Scientist: The target is an ABM domain-containing protein from Bacillales: MNKFGLYTKFTTHEGRRDELAGMLLEAAQGMASVEGCDVYAINIPDEDPTGVWVTEVWNDSSAHQASLSLEEAKSLIQKARPLIAGIEQIKLTTLGGKGI

The starting binder is a nanobody, numbered sequentially along its chain: DVQLVESGGGLVQPGGSLRLSCAASGFTSSILAMSWFRQAPGKEREFIGAIILSFGMTYYADSEKGRFTISRDNSKNTLYLQMNSLRPEDTAVYYCAAGKGWSEDMEAVVNYWGQGTLVTVSS

Backbone model:
Amino acid sequence: MNKFGLYTKFTTHEGRRDELAGMLLEAAQGMASVEGCDVYAINIPDEDPTGVWVTEVWNDSSAHQASLSLEEAKSLIQKARPLIAGIEQIKLTTLGGKGI
Amino acid sequence: DVQLVESGGGLVQPGGSLRLSCAASGFTSSILAMSWFRQAPGKEREFIGAIILSFGMTYYADSEKGRFTISRDNSKNTLYLQMNSLRPEDTAVYYCAAGKGWSEDMEAVVNYWGQGTLVTVSS
């Protein structure tokens, strides 16, 4: 069964990567109660001091969009905005795999 | 293919208002943001503001100072620029843009440009 996949790269201002990563890790702890989310992983690259990557898998794009309307998500976005200098996304059809 | 078509430009008196529209077609799911720019005669192109489509978050250039508002309608893929309290200095060609990213240097992450619509503010 195909699902909605998403890779998001946040580029932070210099010196703010670990702060953003911490905020996102707290949000990820709340994802256990969010229906339709199979994967929500926060990553830092080995050699990029300003990059934070988020790997997501959702039942469909509607489930993902609904998660962004939650008050917790809105609060996070507002708090994180000053840390972020750029955002890039790759949207994917997730075909399956271990853990999904 | 992504296409962006601006409309709503024209002649307006100082102090007036205009609403520009940008009809977008051919969007792939990879488009993250839409934005407005302008270019006055003899000047470099200037960022006005952007909206991140998935988050619904708007971002405006500091120089704009609240006279302009960016919005999308419920049908999505149509971007608006509401311009109020227009001044002769707002005379420019206004461009809609779209890109796969968002950045504080928005022009660097634009992938697609419209052809522009002229706004002339003159008595």

Colleague: All structures and outcomes here are computed predictions about the interface, not measurements.

Scientist: The first step is T58I, in the binder's CDR2, where threonine only grazes target R81. Is it predicted to improve binding?

Colleague: No, predicted binding stays about the same. I58 makes a backbone hydrogen bond to R81, and binder F55 gains contact with target F10, but binder S54 loses its backbone bond to target Q65. These may offset each other. The starting design remains the template.

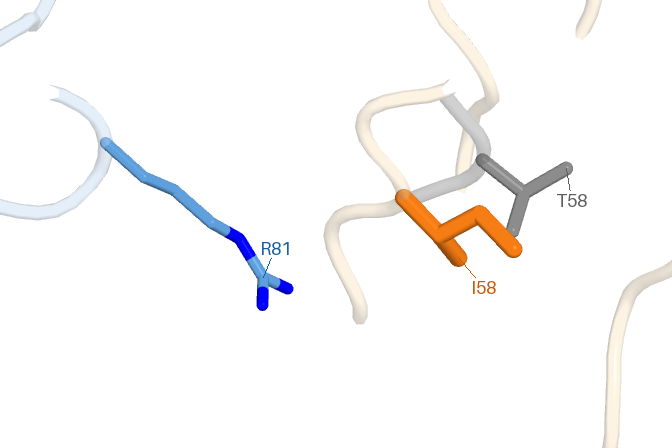
T58I beside target R81, with the old side chain gray, the new one orange and the target blue. Only one of the repeated predictions is pictured each time, with dashes for its possible hydrogen bonds; the text goes by what most predictions agree on, which may be fewer bonds.

Scientist: In CDR3, G101 brushes target I87, while E104 hydrogen-bonds to target H13 and holds target A85 through packing and a backbone bond. How would G101R with E104T change engagement?

Colleague: The pair strengthens modelled engagement and becomes the template. R101 packs against target E88, and T104 keeps both A85 contacts but lets go of H13. Binder F55 also reaches target F10. Arginine plausibly suits the acidic E88, though neither edit can take the credit alone.

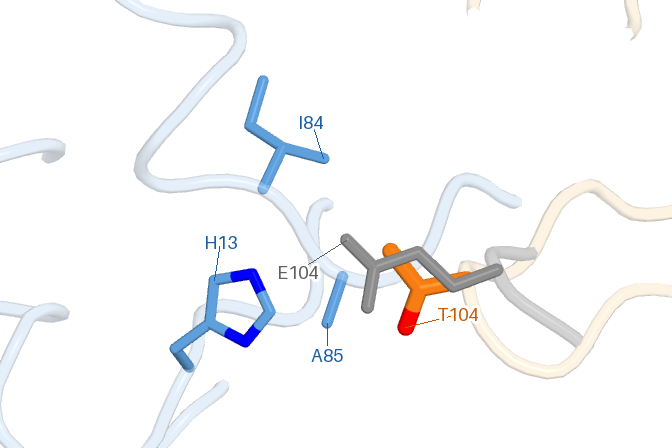
E104T with target H13, I84 and A85.

Scientist: In this template, T58 has a backbone bond to target R81, and T104 rests on target A85. Does the T58Y, T104R variant bind less well in the predictions?

Colleague: No, it is predicted to bind about as well, and the template stays. Y58 hardly meets R81, while R104 keeps the A85 contacts and adds packing on target H13. The backbone bond at 104 apparently survives quite different side chains.

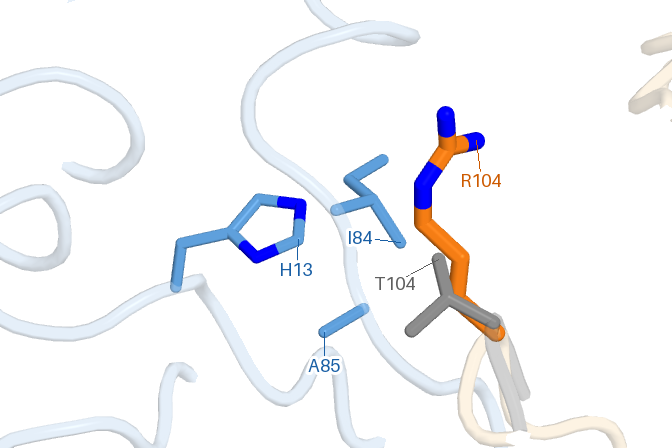
T104R with target H13, I84 and A85.

Scientist: Binder F55 lies against target F10, L68 and I87, and binder Y59 against target R81. Is predicted binding lower or higher after F55Y and Y59P?

Colleague: Higher, so both CDR2 edits join the template. Y55 keeps that packing, adds target I77 and hydrogen-bonds to target Q89, while P59 has no lasting contact. Tyrosine seems suited to a hydrophobic patch with a polar edge, though proline may also contribute by shaping the backbone.

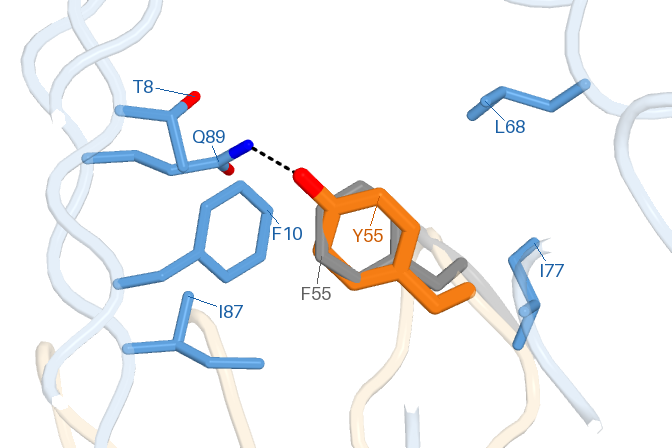
F55Y among target T8, F10, L68, I77, I87 and Q89.

Scientist: S29, in CDR1, has a backbone bond to target K91, and T104 holds target A85. Would S29Y with T104L strengthen the grip?

Colleague: No, the predicted grip weakens, so neither is kept. Y29 retains the bond and packs against K91, L104 preserves the A85 contacts, and binder M57 gains target I84. The contacts don't explain the decline or show which edit causes it.

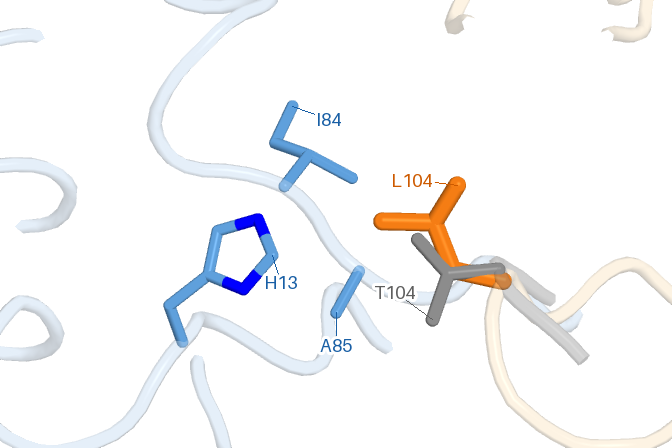
T104L with target H13, I84 and A85.

Scientist: W102, in CDR3, lies along target I84, A85, G86 and I87, bonding backbone to backbone with I87. Might W102Y be expected to bind more poorly?

Colleague: No, it is expected to bind far better, and it becomes the template. Y102 keeps the backbone bond and all the packing except on I84. No new contact explains the gain, but a smaller aromatic ring may sit more comfortably against this target strand.

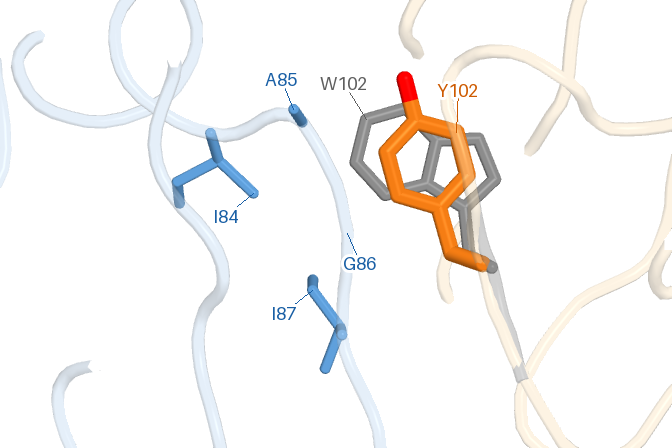
W102Y along target I84, A85, G86 and I87.

Scientist: Binder Y55 touches target F10, L68, I77, I87 and Q89, while binder S103 skims target A85 and G86. Does Y55L with S103N make binding better?

Colleague: No, predicted binding is far worse, and the template stands. L55 retains only F10, and N103 remains peripheral. Binder S54 bonds to Q89 and binder M57 meets I87, but Y102 loses A85. Leucine probably cannot span the patch as the ring does, although its effect isn't isolated.

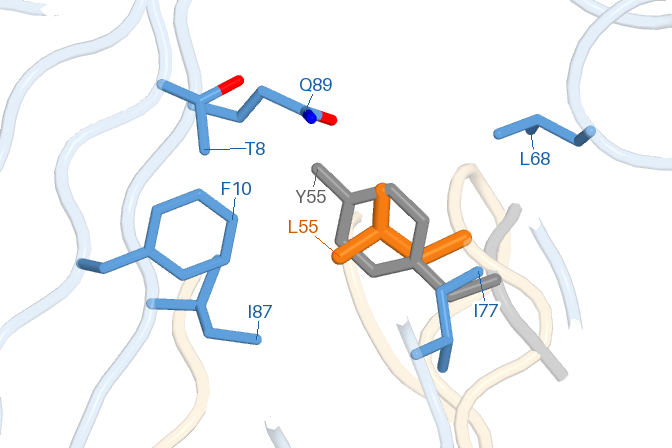
Y55L among target T8, F10, L68, I77, I87 and Q89.

Scientist: Binder Y102 covers target A85 through I87, and T104 also holds A85. How would Y102W with T104D change engagement?

Colleague: It greatly weakens modelled engagement, so both are dropped. W102 adds target R81 and I84, and D104 gains a hydrogen bond to target H13 and a salt bridge with R81, while binder I52 loses I87. Extra contacts need not mean a better fit. Given the earlier result at 102, restoring tryptophan could explain much of the loss.

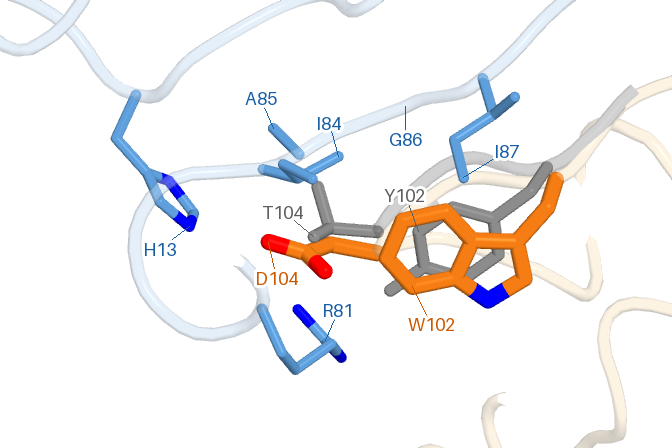
Y102W and T104D with target H13, R81, I84, A85, G86 and I87.

Scientist: Binder S54 makes a backbone bond to Q65, in a target helix. Is binding lower or higher after S54W?

Colleague: Lower in the prediction, so serine stays. W54 spreads across target F4, L6, H64, L68, Q89 and K91, but the Q65 bond disappears. Its bulk may keep CDR2 from settling properly.

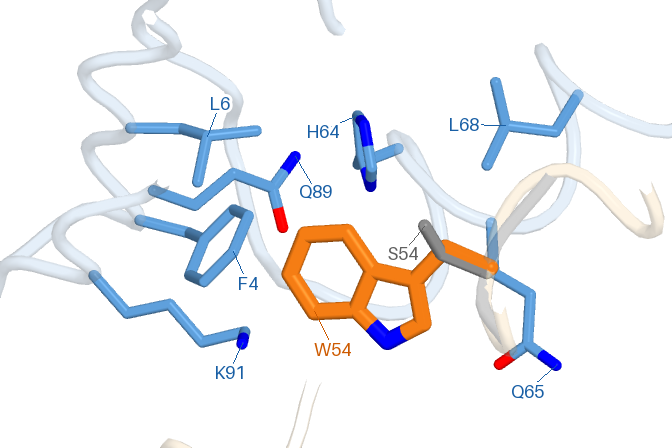
S54W among target F4, L6, H64, Q65, L68, Q89 and K91.

Scientist: Binder Y55 bonds to target Q89 from its hydrophobic patch, and R101 now forms a salt bridge with target E88. Would Y55F with R101L strengthen the grip?

Colleague: No, the computed grip is much weaker, and the template is unchanged. Both replacements preserve the packing, yet each loses its polar interaction, even though binder S54 picks up Q89. That suggests the hydroxyl, the charge or both matter.

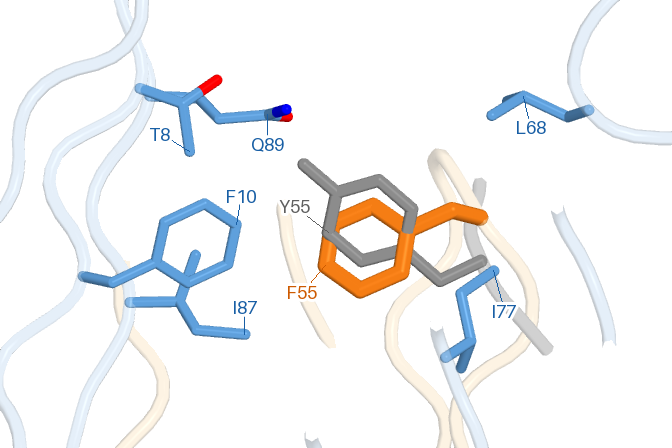
Y55F among target T8, F10, L68, I77, I87 and Q89.

Scientist: L53, in CDR2, has no consistent contact with the target. Does L53P bind less well than the template?

Colleague: Yes, it is predicted to bind less well and is set aside. P53 makes no stable contact either. Binder L32, I52 and Y102 lose packing on target Q89, I87 and A85 respectively, while binder M57 gains I87. Proline may distort the loop and shift the residues around it.

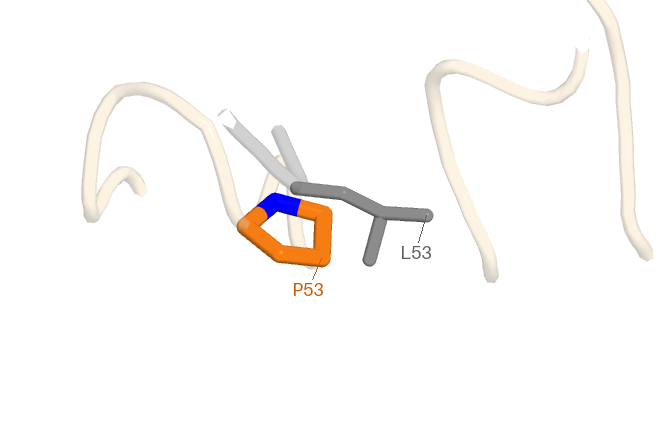
L53P, with no target residue close enough to be drawn.

Scientist: Binder T58 just brushes target R81, and G99, in CDR3, has no persistent target contact. Might T58I with G99S be expected to bind more poorly?

Colleague: No, similar binding is expected, and the template stays. I58 and S99 remain just as detached, while binder Y102 adds target I84. Both edits seem tolerated because they lie outside the main contact area.

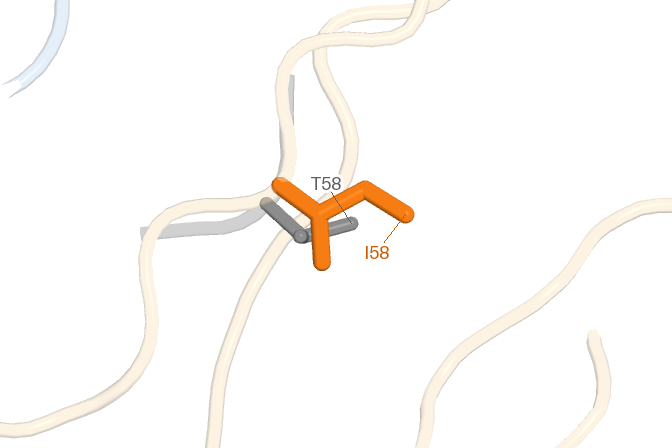
T58I, with no target residue near enough to show.

Scientist: Take the same threonine, with its faint touch on target R81. Does T58D make binding better?

Colleague: No, predicted binding is far worse, so T58 remains. D58 still only grazes R81, and the contacts offer no explanation. Since variants with isoleucine or tyrosine here hold steady, the negative charge may be the problem.

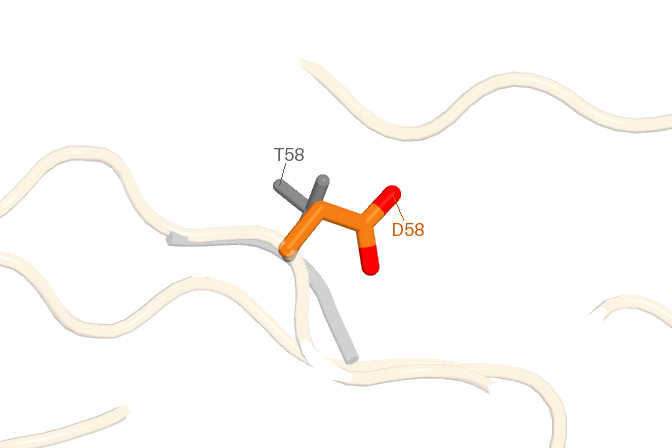
T58D, with no target residue within drawing range.

Scientist: Binder Y55 sits against target F10, L68, I77 and I87 and bonds to Q89. How would Y55M change engagement?

Colleague: It weakens predicted engagement, so tyrosine stays. M55 reaches only F10 and I77. Binder S54 bonds to Q89, but S29 loses its bond to target K91, and R101 its salt bridge with target E88. A flexible chain seems to anchor this patch less well than tyrosine's ring and hydroxyl.

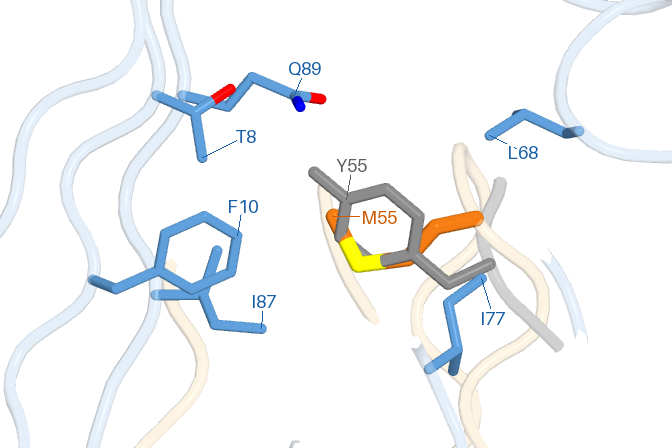
Y55M among target T8, F10, L68, I77, I87 and Q89.

Scientist: L32, in CDR1, packs against target I87 and Q89, and binder Y102 follows target A85 through I87. Is binding lower or higher after L32F and Y102L?

Colleague: Predicted binding is far lower, and neither edit is kept. The binder cannot be placed reliably, so its new contacts are unknown. Crowding at 32 or losing the ring at 102 could be responsible.

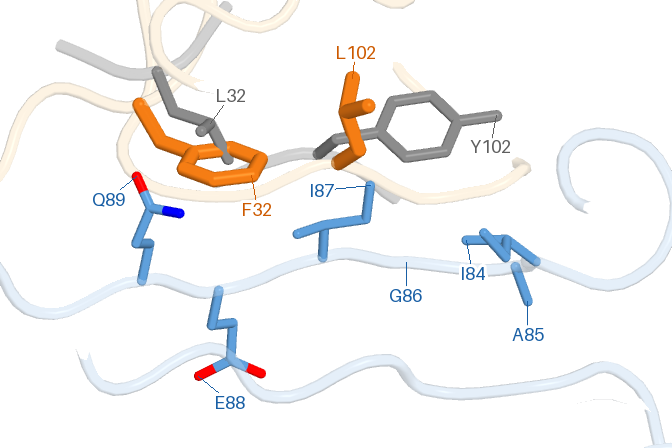
Y102L and L32F with target I84, A85, G86, I87, E88 and Q89.

Scientist: With the template's L32 and Y102 both resting on that strand around target I87, would L32F with Y102N strengthen the grip?

Colleague: No, the predicted grip is far weaker, and the template holds. The placement is again too uncertain to read contacts. Both variants carry F32 and lack an aromatic residue at 102, so those possible causes cannot be separated.

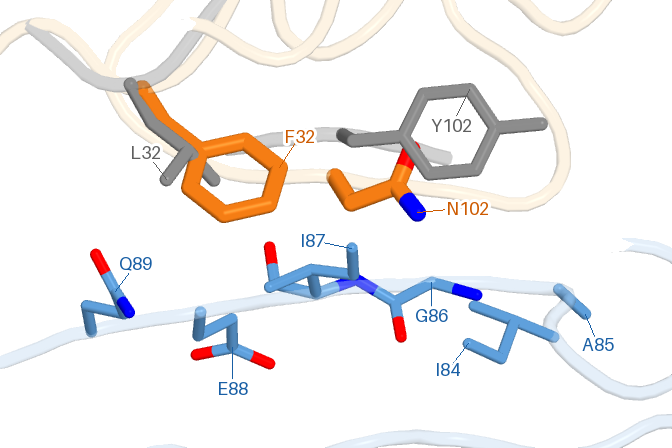
Y102N and L32F, laid onto the template's pose, with target I84, A85, G86, I87, E88 and Q89.

Scientist: Which design ranks best overall?

Colleague: The one carrying F55Y, Y59P, G101R, W102Y and E104T. Its interface is confidently modelled, and it is predicted to bind far better than the start: DVQLVESGGGLVQPGGSLRLSCAASGFTSSILAMSWFRQAPGKEREFIGAIILSYGMTPYADSEKGRFTISRDNSKNTLYLQMNSLRPEDTAVYYCAAGKRYSTDMEAVVNYWGQGTLVTVSS

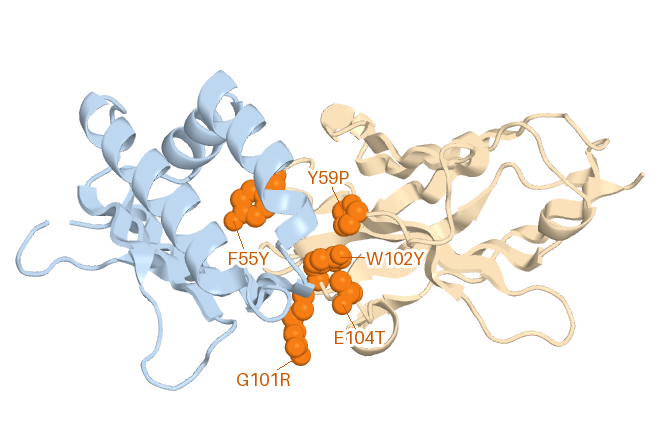
The whole final complex, with the target pale blue, the binder pale orange and side chains that differ from the start as orange spheres.

Scientist: What does this target want from a binder?

Colleague: The predictions favor a CDR3 that pairs with the target's strand, through backbone bonds from binder 102 to target I87 and from binder 104 to target A85. Tyrosine is strongly preferred to tryptophan at 102. Threonine serves at 104, and arginine at 101 complements target E88, though those two edits arrive together.

In CDR2, they favor tyrosine at 55, covering target F10, L68, I77 and I87 while bonding to Q89. Binder L32 and I52 add hydrophobic packing on I87, and M57 covers target I77, R81 and I84. Serines at binder 29 and 54 supply backbone bonds to target K91 and Q65.

They disfavor tryptophan at 54, proline at 53, aspartate at 58 and nonaromatic replacements at 55, as well as phenylalanine at 32 combined with losing the ring at 102.